Mutating a nanobody against a VapC family toxin

The target is a VapC family toxin of a type II toxin-antitoxin system, from an unclassified Ekhidna.

Target sequence: MEKNNLLIDSQILIWSQHEPEKLSKKARDFLLDDRLIKWVSVVSIWELTVKITKGTLKFDFNWNHLFENQPFELLKVEVNHIDKTRTLPFIHKDPFDRLLIAQSIVEGIPLITSDKQIQLYDFPHFKA

Starting nanobody, numbered sequentially along the chain: EVQLVESGGGLVQAGGSLRLSCVASGITFSIRVMAWYRQPPGNERDWVATITIYRTRYADSVKGRFTVSRDNAKNTLYLQMNSLEPEDTATYYCWDFWYNIWGQGTLVTVSS

Predicted structure:
């Protein structure tokens, strides 16, 4: 039996580490479901790092703690993920979100997201 | 098996203080995402405070009066409650996010 996979967007990751009381019941249930492999993309790590450097995000992260002590797996960026962004409709303009959508599509891993612009794309996703 | 046990509740006059404890067993405490919730009589459970490796957070109704802390050597989470008001009357629960477990609760009654 094949395990189900879930790709986590940056906002859900922030809440899980800093403000778990803000998680919806649906997002919390997905994060706590041990039948799901929960993927965190290098893209999300990069996006969050950029925001911290700019001073627009006040949350810090210990990535070793996250991957060693919590049920997350790291999803690396591959050339075919990047290449897929070339064919995405221009609904969302943020390059981090576009690459995350492309990874979800190429890998066949549904994305959980509360971002309404991402939800307009035709691909498997869960509304958080 | 992971267990959480709250203690320290009781009857206190308005303006008084209490310190609640939540003792954990079966987990590595220093890396936990934990919270205090309270359930006033006849009402739903309300969030009170959160502690992670990064920060503490408080509900607006308790900011400046309540302090969450932990003692990793004793596997104990604390809630220091000062300037208690009758509206703070509730059963207080500690919660571990990743294990999704609750303690049995400890009753705090604040008399006017």

All structures and binding effects described here are computed predictions, and none has been measured.

Trial 1 applies T50M+Y54R+F97D to the starting design, our incumbent, and ranks far worse. In the incumbent, Y54 of CDR2 lies against target Q17, H18, D60, F61 and N62 and hydrogen bonds to the N62 backbone. Binder F97, in CDR3, meets target P20, L23, R28 and L32, while T50 touches target P20 and hydrogen bonds to E21. The variant cannot be placed reliably, so we reason from the old contacts: charged groups probably suit neither aromatic site.

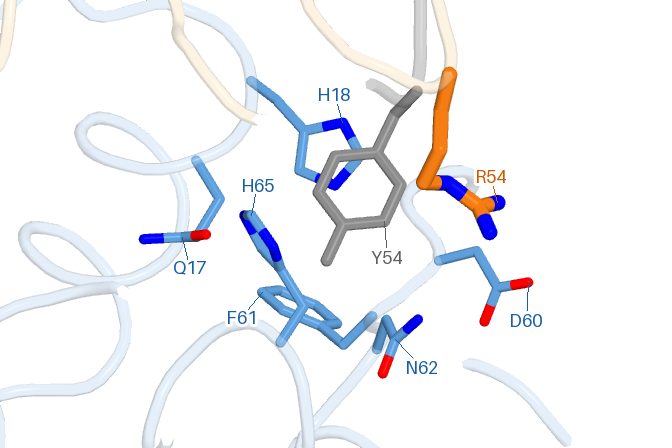
Y54R is overlaid on the earlier pose near target Q17, H18 and D60 to N62, with the old side chain gray, the new one orange and target residues blue. These views use one predicted model apiece and draw its polar contacts as dashes; some don't hold up in repeat predictions, and the text doesn't count them.

Trial 2, Y54R+F97L, also ranks far worse. Position 97 stays hydrophobic this time, yet no dependable binding mode emerges. Suspicion falls on the shared Y54R, which trades a flat ring for a flexible cation, although leucine may carry its own cost.

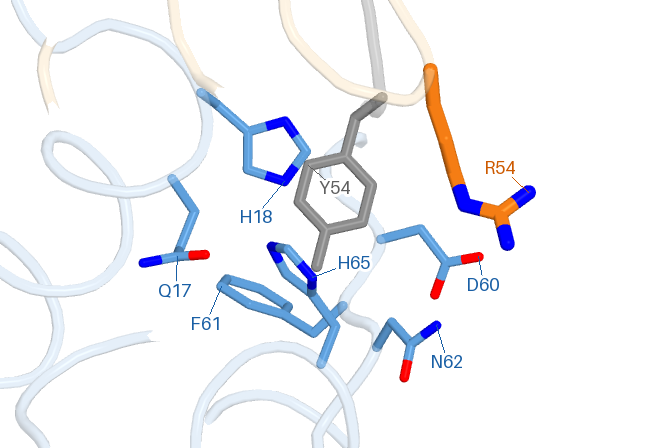
Y54R is superimposed on the earlier pose beside target Q17, H18, D60 to N62 and H65.

In trial 3, V33E+Y54P, predicted affinity is much lower, and the pose is uncertain. Binder V33, in CDR1, makes a nonpolar contact with target P20, which offers a glutamate no compensating charge. Proline removes the aromatic ring at 54 and constrains the loop backbone. Either mutation could account for the loss.

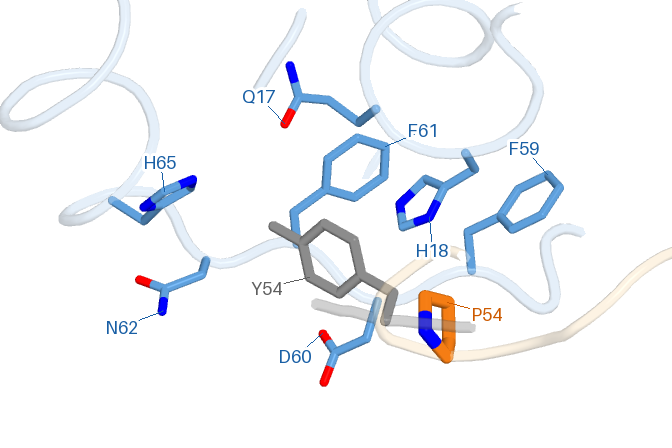
Y54P is shown with target Q17, H18 and F59 to N62.

Trial 4 makes V33I+Y54N and is expected to give a much weaker binder. Isoleucine adds only one carbon beside target P20. Asparagine can hydrogen bond, but is probably too short to cover the tyrosine's patch and reach the backbone of target N62. The model settles on no clear arrangement in which to check this.

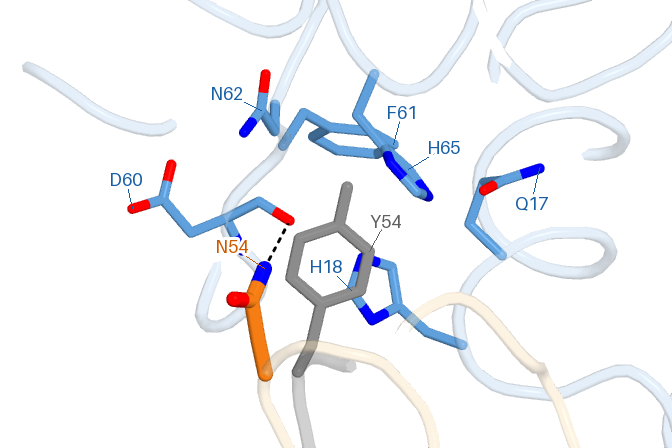
Y54N appears among target Q17, H18 and D60 to N62.

Trial 5, I31L+R57G+W98R, is expected to hurt greatly. The incumbent's W98, in CDR3, nestles among target S16, L31, Q70, P71 and F72, and its R57, in CDR2, forms salt bridges with target E19 and E21. The variant, whose placement is unresolved, deletes those bridges and brings a charge to a largely nonpolar site. Both look costlier than the swap at binder I31, which rests against target H65 and N69.

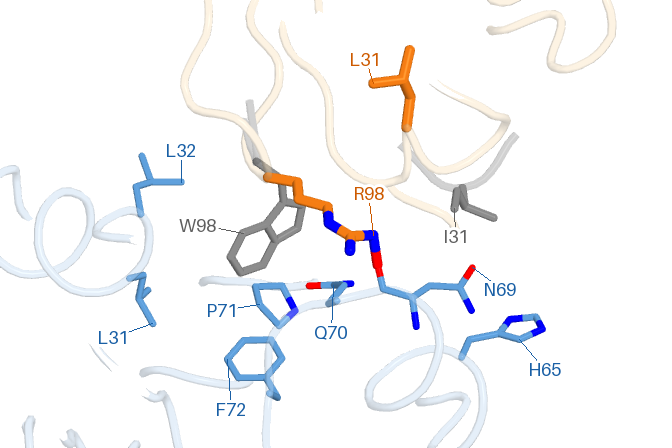
W98R and I31L are drawn with target L31, L32, H65 and N69 to F72.

With I31S+R57K+N100V, trial 6 ranks far worse and yields no trustworthy complex. Lysine keeps the positive charge, but may not span target E19 and E21 as arginine's broad guanidinium does. We cannot separate that effect from shrinking binder I31 or replacing N100, the CDR3 residue beside target L32.

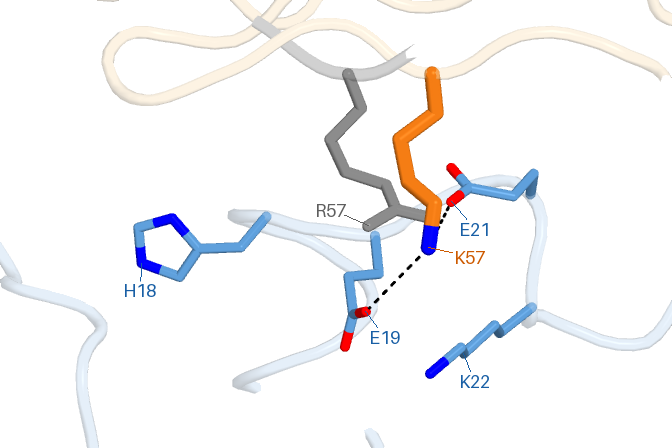
R57K is shown beside target H18, E19, E21 and K22.

Trial 7 introduces I53L+Y54F+N100G, and predicted affinity is far lower. Leucine reshapes the side chain facing target H65, phenylalanine drops the hydroxyl that probably bonds to target N62, and glycine leaves no side chain for target L32. Without a credible pose, any of these remains a possible cause.

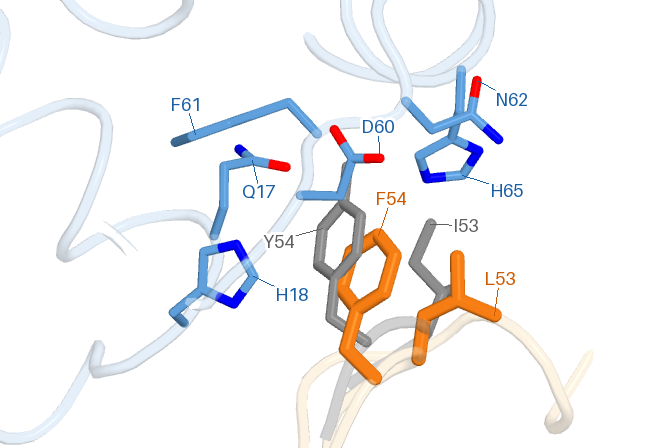
Y54F and I53L appear with target Q17, H18, D60 to N62 and H65.

Trial 8, I31R+R55Q+F97Y, is expected to be a far weaker binder, and its contacts cannot be assigned. Tyrosine brings a hydroxyl toward target L23 and L32, where it may lack a partner. Meanwhile binder position 31 gains a charge, and glutamine shortens R55, the CDR2 residue lying along target H18 and F59.

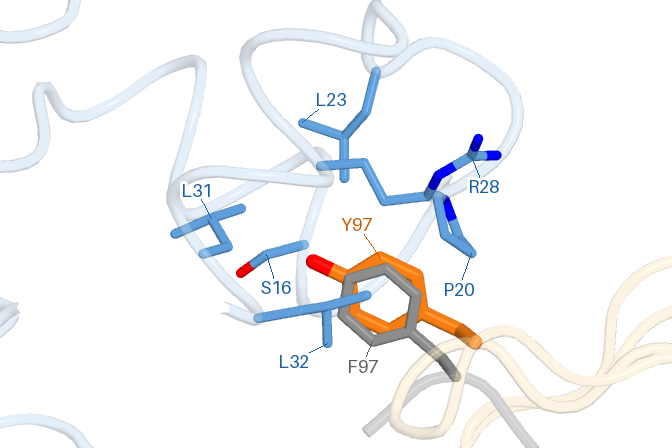
F97Y is shown among target P20, L23, R28 and L32.

Trial 9 combines Y54F+R57Y+N100D and ranks much worse. The hydroxyl at 54 is missing again, tyrosine at 57 cannot form salt bridges with the target glutamates, and aspartate brings a charge toward target L32. The variant has no convincing placement, plausibly because several polar interactions go at once.

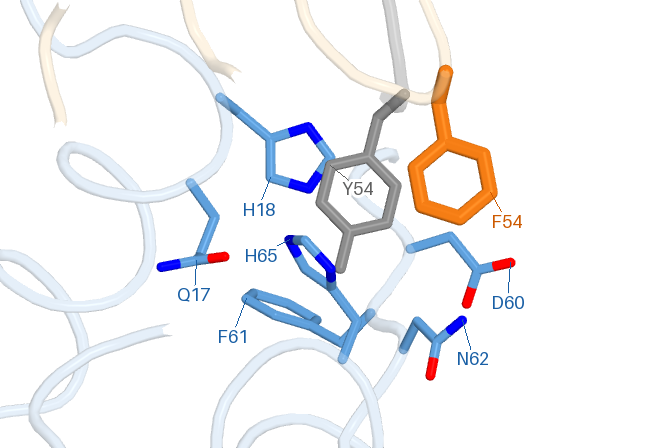
Y54F is laid over the earlier pose near target Q17, H18 and D60 to N62.

For trial 10, I53L+Y54T+F97Y, predicted affinity is again much lower, with no settled geometry. Threonine has a hydroxyl but holds it close to the backbone, so it is unlikely to stand in for tyrosine at target N62. Its companions have both appeared in losing variants and may share the blame.

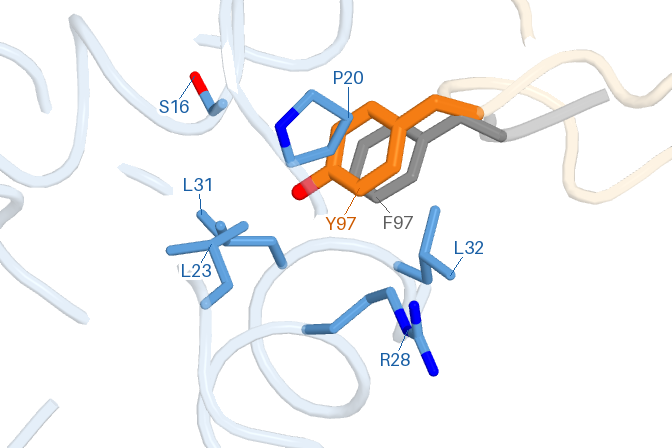
F97Y is drawn with target S16, P20, L23, R28, L31 and L32.

Trial 11, I31Y+T52N+F97I, is expected to hurt severely. Binder T52 only grazes target Q17 and H18, so the other sites are likelier causes. Tyrosine may crowd target H65 and N69, and isoleucine, branched near its backbone, may fit poorly beside target P20. The predicted complex is too uncertain to decide.

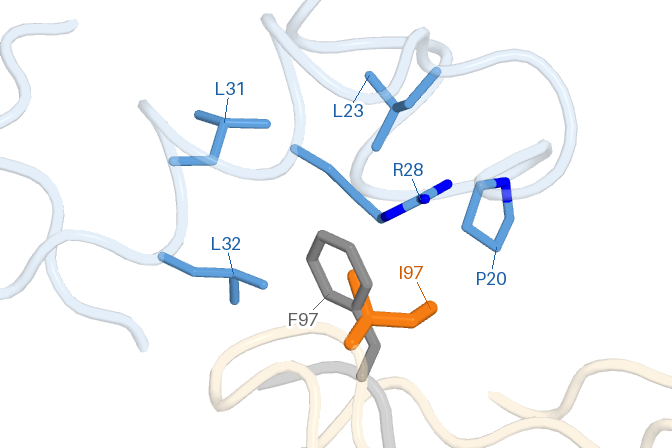
F97I appears beside target P20, L23, R28 and L32.

Trial 12 makes I31Y+W95R+W98D and ranks far worse. Binder W95, in CDR3, leans on target R28, so arginine there would face a like charge. Aspartate at 98 offers little of tryptophan's broad surface to target L31, P71 and F72. Both mismatches could explain why no reliable pose is found.

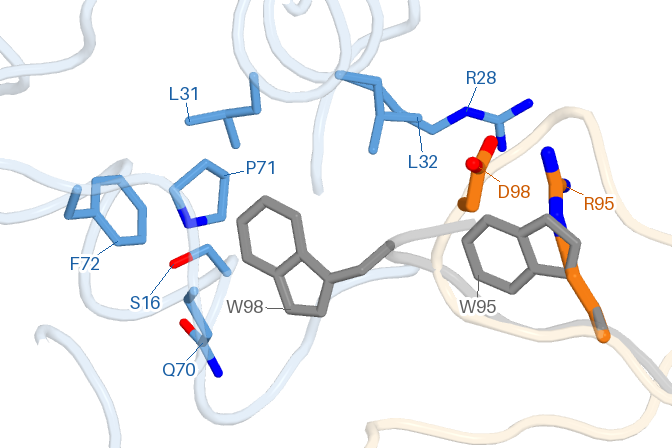
W98D and W95R are overlaid on the earlier pose with target R28, L31, L32 and Q70 to F72.

In trial 13, V33L+R55L+N100T is expected to give a much weaker binder. The aromatic residues and R57 all survive, yet the variant cannot be positioned with confidence. Leucine may be too bulky beside target P20, and at 55 it offers target H18 no polar group, but the old contacts do not clearly explain so large a loss.

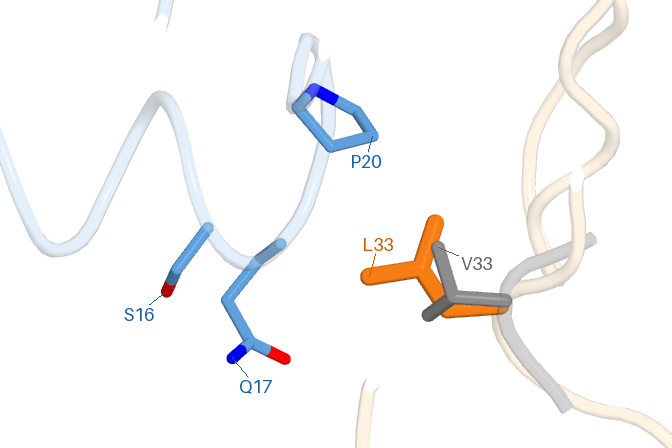
V33L is shown with target S16, Q17 and P20.

Trial 14, R57E+W98T+N100H, has far lower predicted affinity. Reversing the charge at 57 should turn attraction to target E19 and E21 into repulsion, and threonine would leave much of the W98 site empty. The binding mode is undetermined, as is the histidine's contribution. The starting design remains the incumbent.

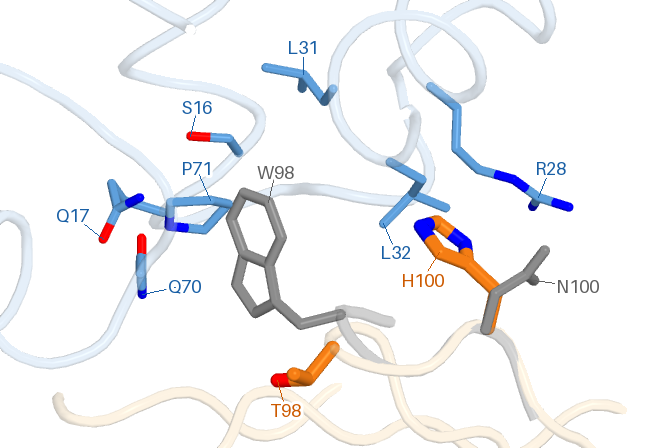
W98T and N100H are superimposed on the earlier pose near target S16, L31, L32, Q70 and P71.

Trial 15 makes T28D+M34L+R55N and ranks better. Where binder R55 lay along target H18 and F59, N55 hydrogen bonds to the H18 backbone. Binder positions 28 and 34, in CDR1, have no persistent target contact before or after, and binder I31 loses its contact with target H65. A short amide may suit that backbone better than the longer glutamine or nonpolar leucine tried earlier, though the CDR1 mutations could also act indirectly. All three pass into the new incumbent.

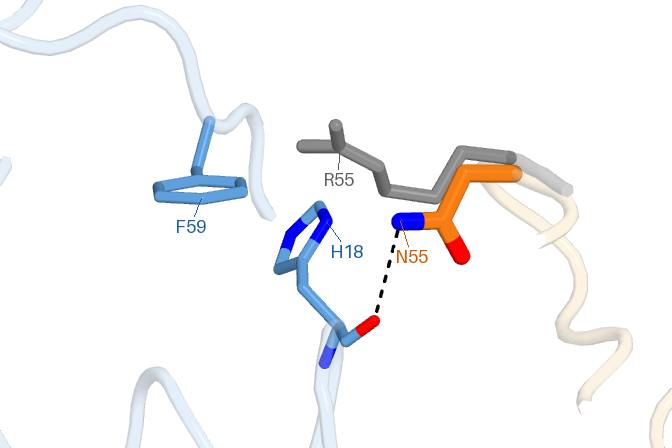
R55N is drawn beside target H18 and F59.

Trial 16 adds I31L+V33T+Y99R, and predicted affinity is higher. Binder I31 rested against target N69, whereas the leucine only brushes H65 and N69. Threonine, a polar residue of valine's size, likewise loosens the contact with target P20, and binder position 99 has no stable contact in either form. These contacts do not explain the gain. Notice that I31L also appeared in trial 5: a losing combination does not condemn each member. This variant becomes the incumbent.

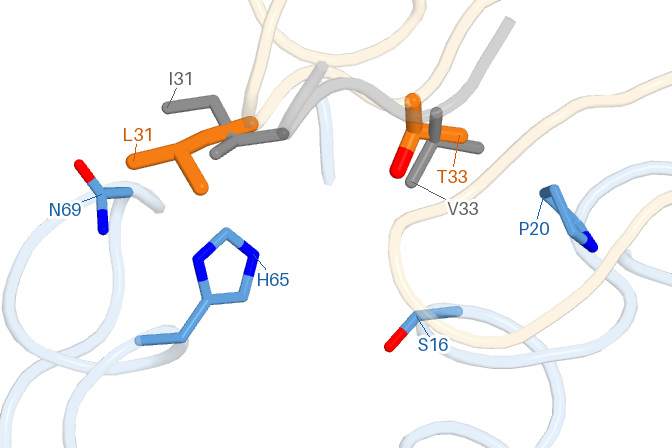
I31L and V33T appear with target S16, P20, H65 and N69.

Trial 17, R32Q+F97M, is expected to help. Methionine keeps the contact with target P20 but gives up L23, R28 and L32, while the binder's framework Y37 gains a hydrogen bond to target R28. Binder position 32 loses a faint contact with target N69. Perhaps slender, unbranched methionine lets target R28 settle toward Y37 in a way the other residues tried at 97 do not, but R32Q may contribute too. Both mutations are carried forward.

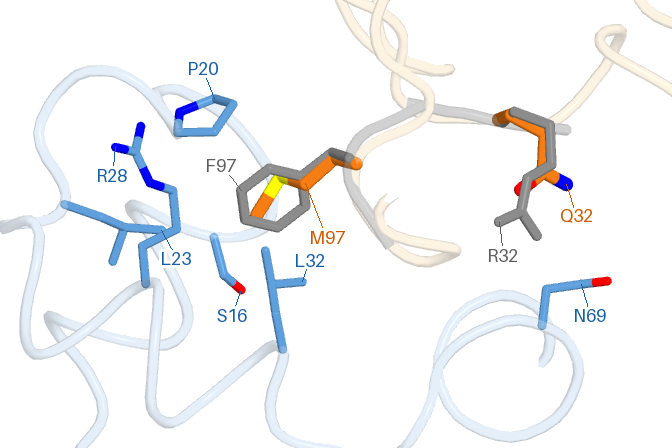
F97M and R32Q are shown with target P20, L23, R28, L32 and N69.

Trial 18 makes Y54W+N55D and ranks worse. Tryptophan sits against target H18, D60, F61 and N62, but loses the Q17 contact and the hydrogen bond to the N62 backbone. Aspartate, lacking asparagine's side-chain donor, loses the bond to the target H18 backbone and hardly reaches that residue. The missing hydrogen bonds are a likely cause, though their shares cannot be separated. The incumbent stands.

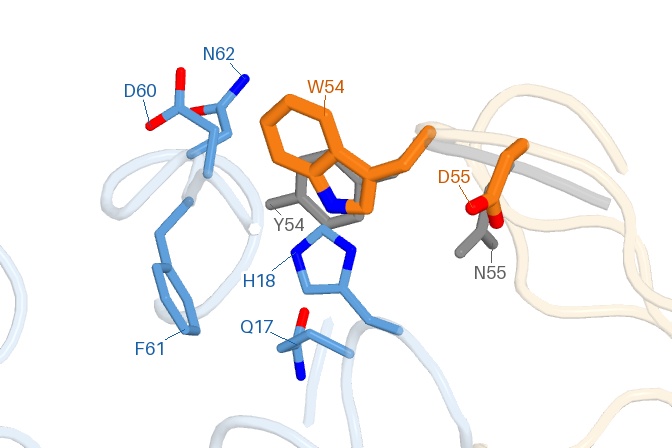
Y54W and N55D are drawn with target Q17, H18 and D60 to N62.

The best design overall comes from trial 17. It carries T28D+I31L+R32Q+V33T+M34L+R55N+F97M+Y99R, ranks far better than the start and has a confidently predicted interface.

Final sequence: EVQLVESGGGLVQAGGSLRLSCVASGIDFSLQTLAWYRQPPGNERDWVATITIYNTRYADSVKGRFTVSRDNAKNTLYLQMNSLEPEDTATYYCWDMWRNIWGQGTLVTVSS

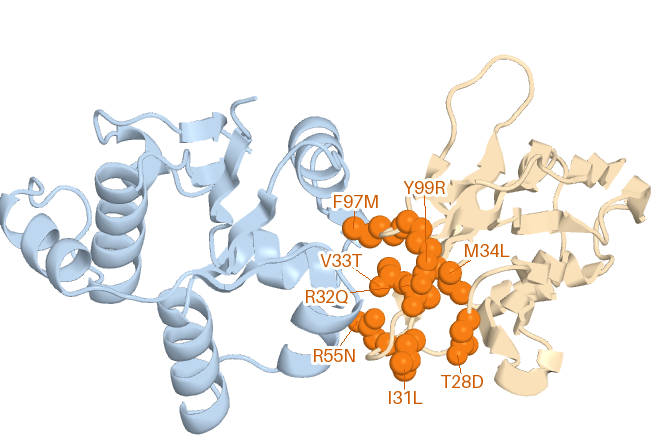
The whole final complex shows the target in pale blue and the binder in pale orange, with side chains that differ from the start as orange spheres.

What does this target want from a binder? No mutation was tried alone, so each preference is an inference. In CDR2, the predictions favor tyrosine at 54, covering target Q17, H18, D60 and F61 while bonding to the N62 backbone, asparagine at 55 for the backbone of target H18, and arginine at 57 for target E19 and E21, despite the nearby K22. In CDR3, they favor tryptophan at 98 for the patch around target L31, L32, P71 and F72, tryptophan at 95 against target R28 and L32, and a flexible, nonpolar methionine at 97 beside target P20.

Supporting contacts come from binder Y37, W47, T50, I53 and N100, which meet target R28, E21, P20, H65 and L32 respectively, and from a backbone hydrogen bond linking binder L31 to target H65 in the final model. The predictions argue against replacing Y54, even with another aromatic residue, giving up R57, putting small or charged residues at 98, or enlarging position 33. They favor keeping those anchors intact and adjusting the residues around them.